# Designing a minibinder against an FMN-binding protein

The target is an FMN-binding protein from Actinomycetota, possibly a single domain of it.

Target sequence: MTGSVASTRWGPVQVQLKVTGTTITSVTVLQYPNANSRDITINNRALPILINETLQAQGASIDMVSGATVTSVGYLKSLQSALDQL

Starting binder sequence: SMSKIADIFLNWLKKNPKMTEEDADEMFHKIVRLIIKKDYPGAKKRALKVAQEFKEAGDENLAGFFKAVADEVQAEAKKANQ

Backbone model:
């Protein structure tokens, strides 16, 4: 299940879910803000945290990552779009 | 849903290039956290408080924005009760 692209001022965010039965088995971030080395560094740390929280919660009830609010909001929007397809 | 509130936030940021990511993080983090936890009364209350503070400071753009956030939170709260 591929979520919609969340367009942010700093770039697109898009997630894809792999689901077996009713269980989310993996989350892949297809697009994330990476226009410069600072964005890459921030998001390479933030995205694994968001992915793990998604897998633990089996849904969108996850904590935001401080310092990466725009990416977190974009991630949640795309994640919810993917979840709505299930 | 979180999706509509995310749209309001992300679209507003695109229209307001002077807002830094750090400022957005500071203003929005607590409201979004309350929404994720489904504490819609708390999220609405904080959004309205922030809107009033900006209105008193003469910033109608930000006041209007946080009022729109509060309205969407109220709409989500109504759906959750149905």

All structures and effects on binding described here are computed predictions, not measurements.

## 1. Val32Phe

Val32, on the binder's second helix, rests against target Met64. We evaluate Val32Phe, and the mutant is predicted to bind more tightly than the starting design, so it becomes the current lead.

Phe32 keeps Met64 and also reaches target Val73, probably covering this hydrophobic patch more fully. Elsewhere, binder Leu13 gains contact with target Trp10 and binder His29 hydrogen-bonds to target Thr69, while binder Ala6 loses contact with target Lys77.

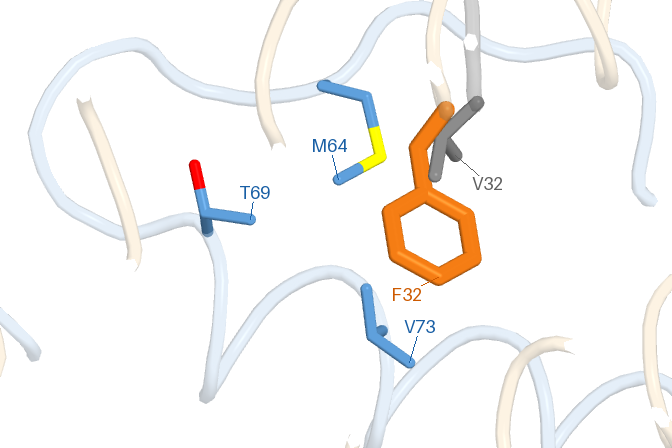
Val32Phe, with the old side chain in gray, the new one in orange, and target Met64, Thr69 and Val73 in blue. Only one of the repeated predictions is pictured each time, with dashes for its possible hydrogen bonds; the description keeps to bonds found in a majority of the models.

## 2. Ser3Thr

Ser3, on the binder's first helix, only grazes target Lys77. The Ser3Thr mutant is predicted to bind about as well as the current lead, which stays.

Thr3 brushes target Lys77 and Gln80, so the extra methyl group seems to bury too little surface to matter.

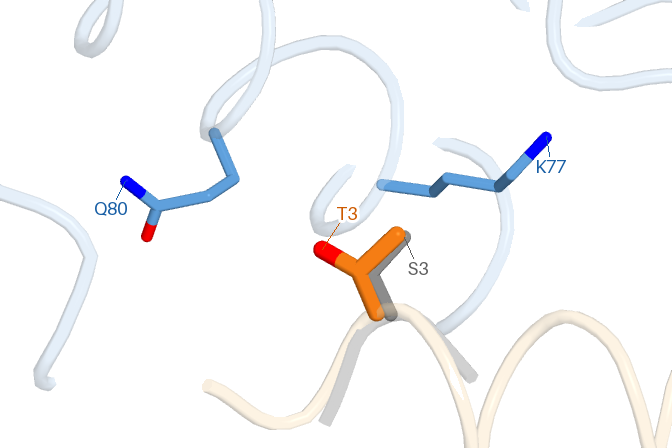
Ser3Thr beside target Lys77 and Gln80.

## 3. Glu21Leu

Binder Glu21, on helix 2, lies against target Trp10 and forms a salt bridge with Arg38, but sits near the target's negative Asp39. With Glu21Leu in place, the binder is predicted to underperform the current lead.

Leu21 contacts target Trp10 and Val70. The added hydrophobic contact and the relief from repulsion apparently do not repay the lost salt bridge.

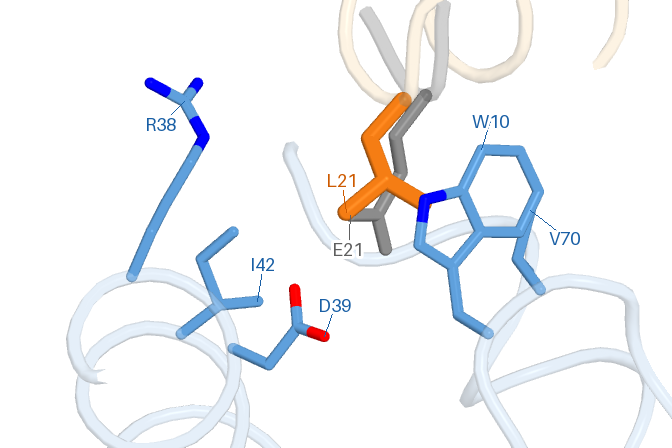
Glu21Leu among target Trp10, Arg38, Asp39 and Val70.

## 4. Glu21Arg

Glu21Arg reverses the charge of the same binder residue, next to target Trp10, Arg38 and Asp39. The result is a tighter predicted binder than the current lead, and the mutation is carried forward.

Arg21 lies against target Trp10 and Ile42 and forms a salt bridge with Asp39, although target Arg38 is now a nearby like charge. The likely advantage is that arginine supplies both an ion pair and broader packing.

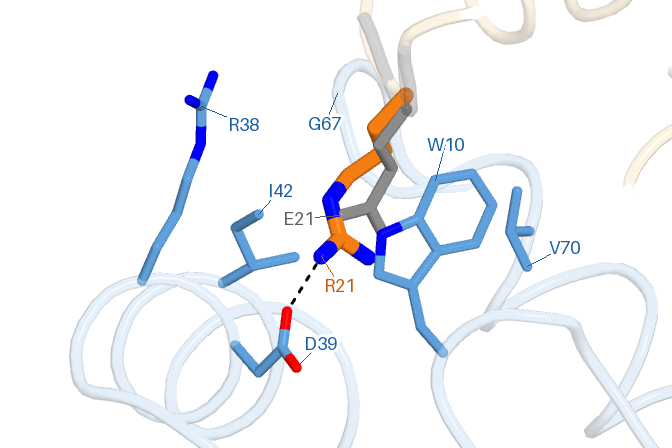
Glu21Arg among target Trp10, Arg38, Asp39 and Ile42.

## 5. Lys30Glu

Binder Lys30, on helix 2, makes no consistent contact with the target. The Lys30Glu mutant is predicted to bind better and becomes the current lead.

Glu30 makes no lasting contact either, but binder Lys37 gains a salt bridge with target Asp63. The benefit may be indirect, through a change in overall charge or in how the helix sits.

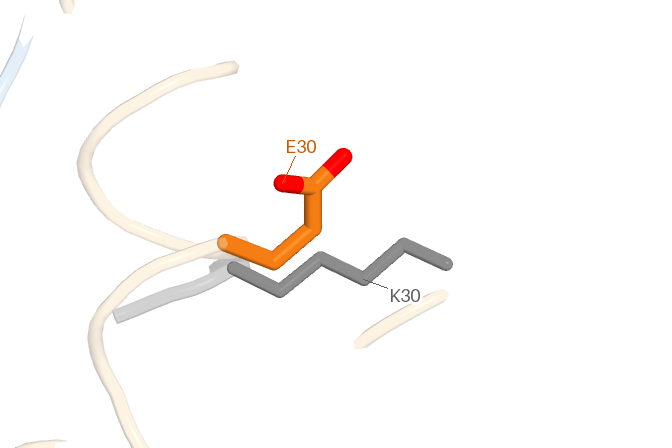
Lys30Glu, with no target residue close enough to show.

## 6. Ser3Glu

Ser3Glu puts a negative charge where binder Ser3 lightly touches target Lys77. With this mutation in place, the binder is predicted to fall short of the current lead.

Glu3 meets target Gln80 but comes near Asp84, and binder Phe9 loses its packing against target Thr69. Since neutral threonine is tolerated here, repulsion from the target's aspartate is a plausible cause.

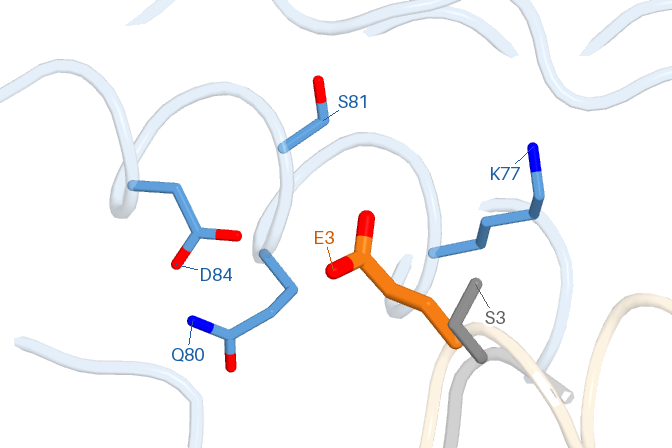
Ser3Glu near target Lys77, Gln80 and Asp84.

## 7. Pro17Ala/Thr20Ile

In the loop after the binder's first helix, Pro17 skims target Arg9, and Thr20 skims target Arg9 and Trp10. Evaluating Pro17Ala/Thr20Ile gives a looser predicted binder than the current lead.

The Ala17 backbone hydrogen-bonds to Arg9, Ile20 grazes only Arg9, and binder Leu13 gains packing against that same arginine. These contacts do not explain the decline, and neither mutation can be blamed alone.

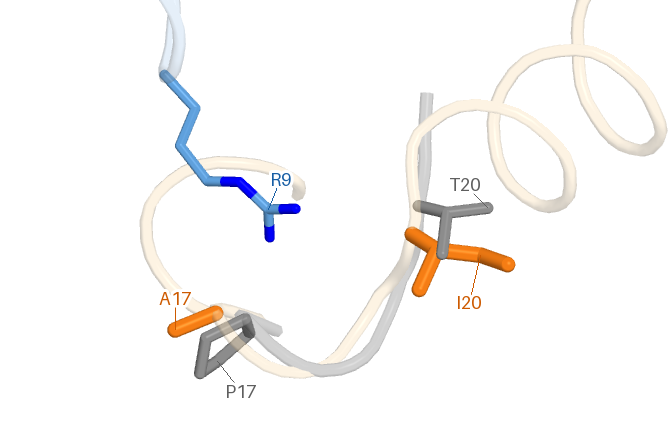
Pro17Ala/Thr20Ile beside target Arg9.

## 8. Glu26Lys

Binder Glu26, on helix 2, has no regular partner on the target. The Glu26Lys mutant is expected to bind about as well as the current lead and is not kept.

Lys26 finds no partner either, which may be why this charge reversal makes little difference.

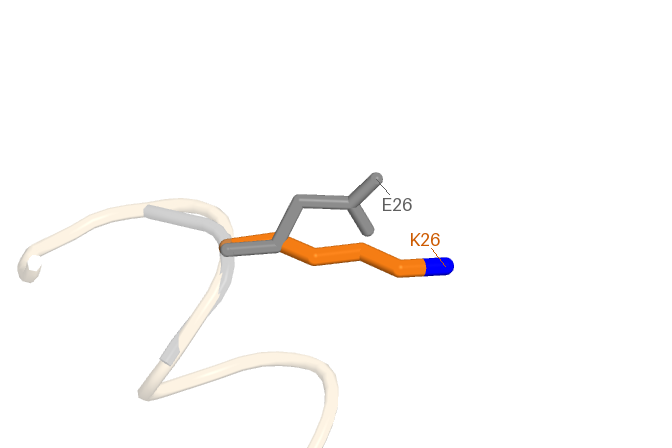
Glu26Lys, with no target residue near enough to draw.

## 9. Lys14Glu/His29Val

Binder Lys14, on helix 1, hydrogen-bonds to the side chain and backbone of target Ser7 and lies along Ser7, Thr8 and Arg9. Binder His29, on helix 2, contacts target Met64 and Ser66. With Lys14Glu/His29Val in place, predicted binding is weaker than for the current lead.

Glu14 contacts only Arg9, hydrogen-bonding to its backbone, and Val29 hardly reaches target Met64 and Thr69. Binder Arg33 gains packing and a hydrogen bond with Met64, but binder Lys37 loses its salt bridge with target Asp63. Both mutated sites give up contacts, so either could be responsible.

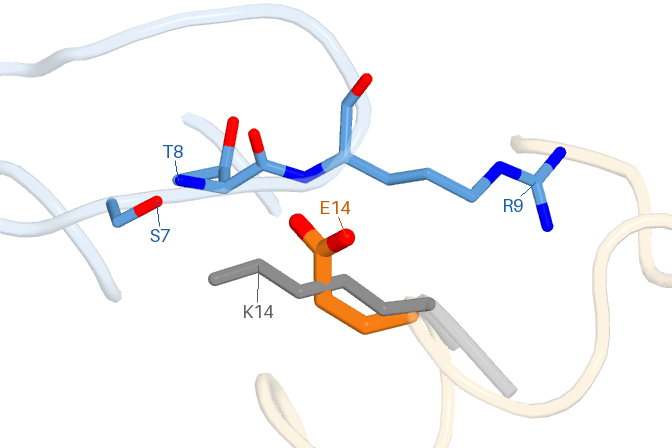
Lys14Glu alongside target Ser7, Thr8 and Arg9.

## 10. Leu10Phe/Arg21Thr

Binder Leu10, on helix 1, sits against target Thr8 and Val73, while binder Arg21 engages target Trp10, Ile42 and Asp39. We evaluate Leu10Phe/Arg21Thr, and the modelled binding is looser than that of the current lead.

Phe10 keeps leucine's partners and adds target Gly74, but Thr21 retains only Trp10. Target Thr69 also loses its packing with binder Phe9 and its backbone hydrogen bond with binder Asp25. The missing salt bridge and the bulky ring are both possible causes.

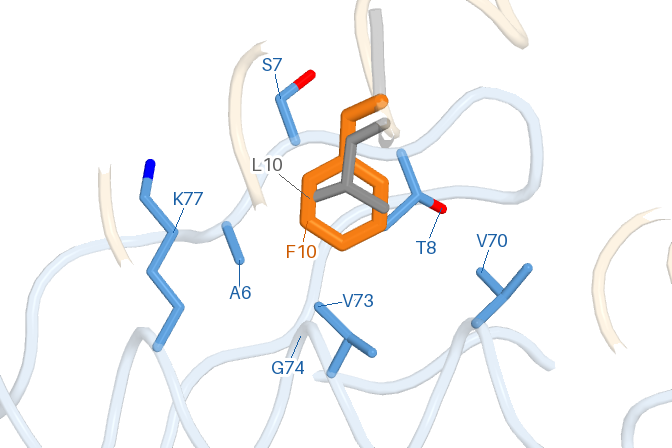
Leu10Phe near target Thr8, Val73 and Gly74.

## 11. Arg21Val

Arg21Val replaces the binder arginine that pairs with target Asp39 and touches Trp10 and Ile42. The mutant is predicted to bind worse than the current lead.

Val21 reaches only Trp10. As with leucine, an uncharged side chain seems a poor match for this charged part of the target.

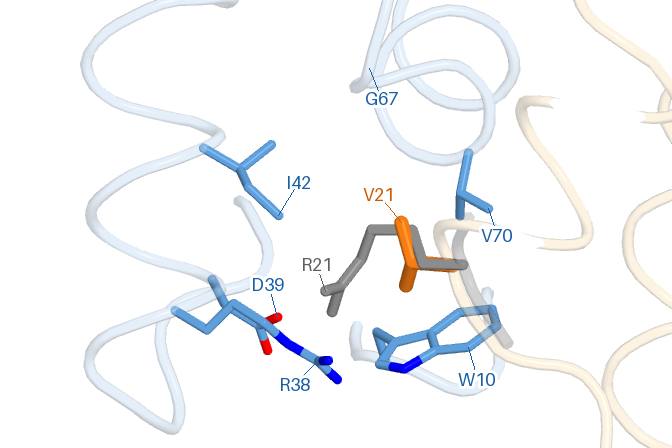
Arg21Val among target Trp10, Arg38, Asp39 and Ile42.

## 12. Leu13Asp

Binder Leu13, on helix 1, leans on target Trp10 and makes a backbone hydrogen bond to target Arg9. With Leu13Asp in place, the binder is predicted to match the current lead, which keeps its leucine.

Asp13 instead packs against Arg9 and forms a salt bridge with it. The new interactions appear to offset the lost ones.

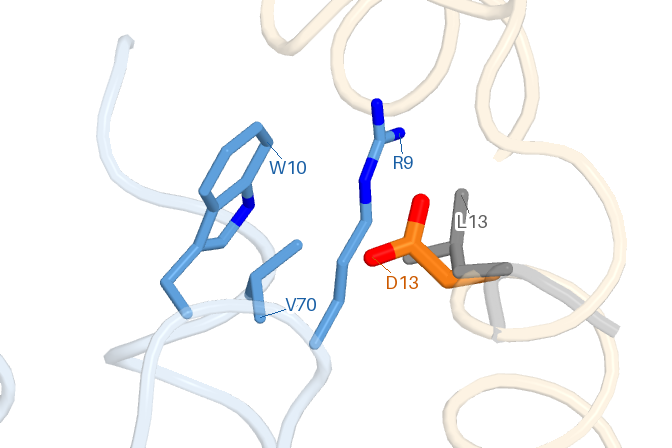
Leu13Asp beside target Arg9, Trp10 and Val70.

## 13. Leu10Met

Leu10Met puts a longer, unbranched side chain where binder Leu10 meets target Thr8 and Val73. The resulting binder is predicted to hold the target more loosely than the current lead does.

Met10 keeps both partners and adds target Val70, while binder Phe9 loses contact with target Thr69. Flexible methionine may fit this site less well than leucine, despite touching more residues.

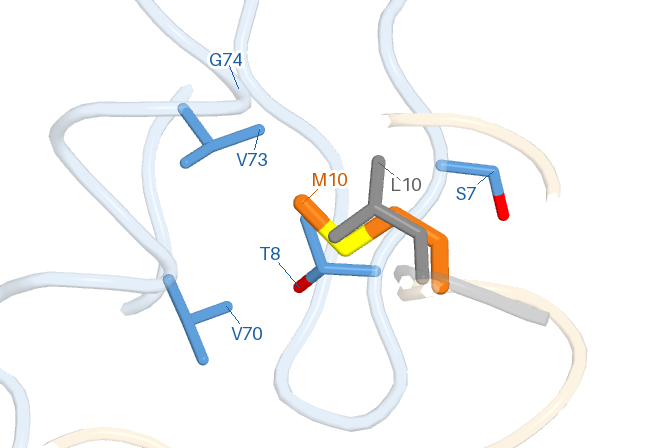
Leu10Met near target Thr8, Val70 and Val73.

## 14. Arg21Glu

Arg21Glu restores the binder's original residue in place of the arginine that contacts target Trp10, Ile42 and Asp39. This mutant is computed to bind worse than the current lead.

Glu21 keeps Trp10 and pairs with target Arg38 again, but loses Ile42 and sits near the like charge of Asp39. The reversal supports the inference that arginine suits these surroundings better.

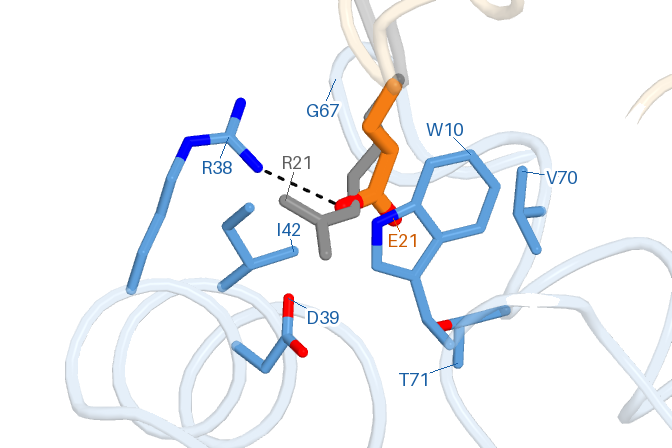
Arg21Glu among target Trp10, Arg38, Asp39 and Ile42.

## 15. Leu10Asn

Leu10Asn introduces a polar amide where binder Leu10 packs against target Thr8 and Val73. With it in place, the binder is predicted to fall far below the current lead.

The prediction yields no reliable bound arrangement, so there are no new contacts to inspect. Leucine probably acts as a hydrophobic anchor, whereas an amide is costly to bury without hydrogen-bond partners.

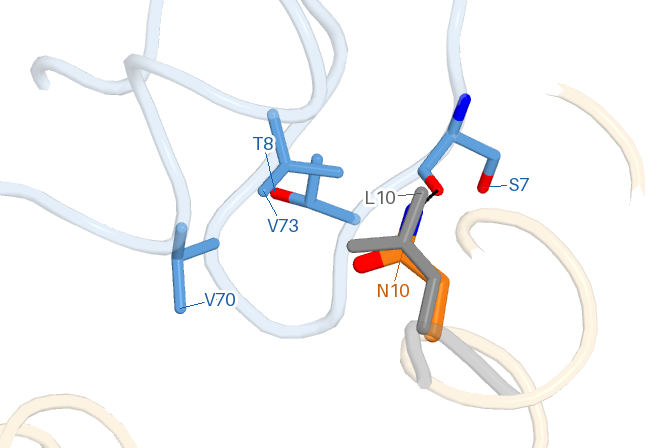
Leu10Asn with target Thr8, Val70 and Val73.

## 16. Met19Ile/Val69Ile

Binder Met19, in the loop after helix 1, hydrogen-bonds through its backbone to target Arg9. Binder Val69, on helix 4, has no persistent target contact. Evaluating Met19Ile/Val69Ile gives a tighter predicted binder than the current lead, and both mutations are kept.

Ile19 preserves the backbone bond, and Ile69 still has no target partner, so the contacts do not explain the gain. Better packing within the binder is possible, but neither mutation can be credited alone.

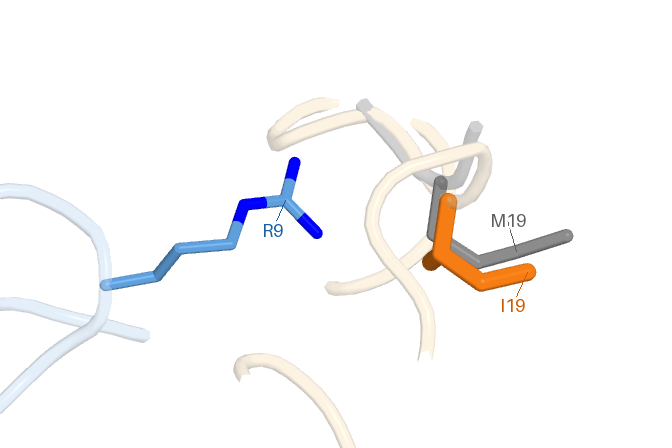
Met19Ile beside target Arg9.

## What the target wants from a binder

The best design carries Met19Ile/Glu21Arg/Lys30Glu/Val32Phe/Val69Ile. It is predicted to bind far better than the starting design, with a confidently modelled interface.

Final binder sequence: SMSKIADIFLNWLKKNPKITREDADEMFHEIFRLIIKKDYPGAKKRALKVAQEFKEAGDENLAGFFKAIADEVQAEAKKANQ

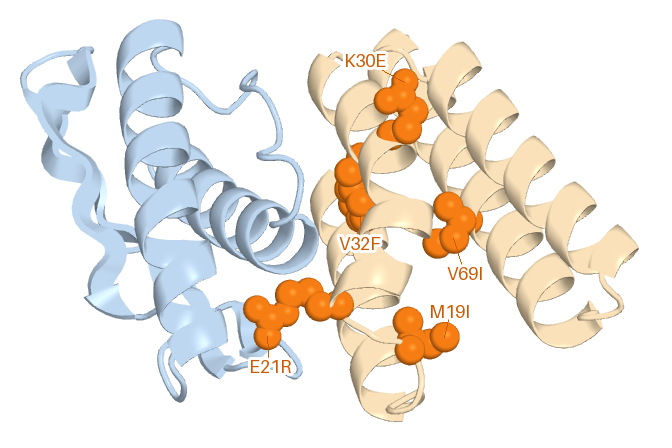
The final complex, with the target in pale blue, the binder in pale orange and the side chains that differ from the start as orange spheres.

The predictions favor a hydrophobic center, with binder Phe9, Leu10, Phe32 and Ile36 together covering target Thr8, Met64, Val70, Val73 and Leu76. Binder position 32 does better with an aromatic ring than with valine, and leucine is the best residue tried at position 10.

Around that center, they favor a long, positive side chain at binder position 21, reaching target Trp10, Asp39 and Ile42. The final model also pairs binder Asp7, Glu22 and Lys37 with target Lys77, Arg38 and Asp63, respectively. Hydrogen bonds join binder Lys14 to target Ser7, binder Asp25 and His29 to target Thr69, and the binder's loop backbone to target Arg9. Binder Glu30 and the Ile19/Ile69 pair are favored too, for less clear reasons.

Above all, the predictions argue against polar asparagine at binder position 10. They also disfavor methionine there, glutamate at position 3, and leucine, valine or glutamate at position 21.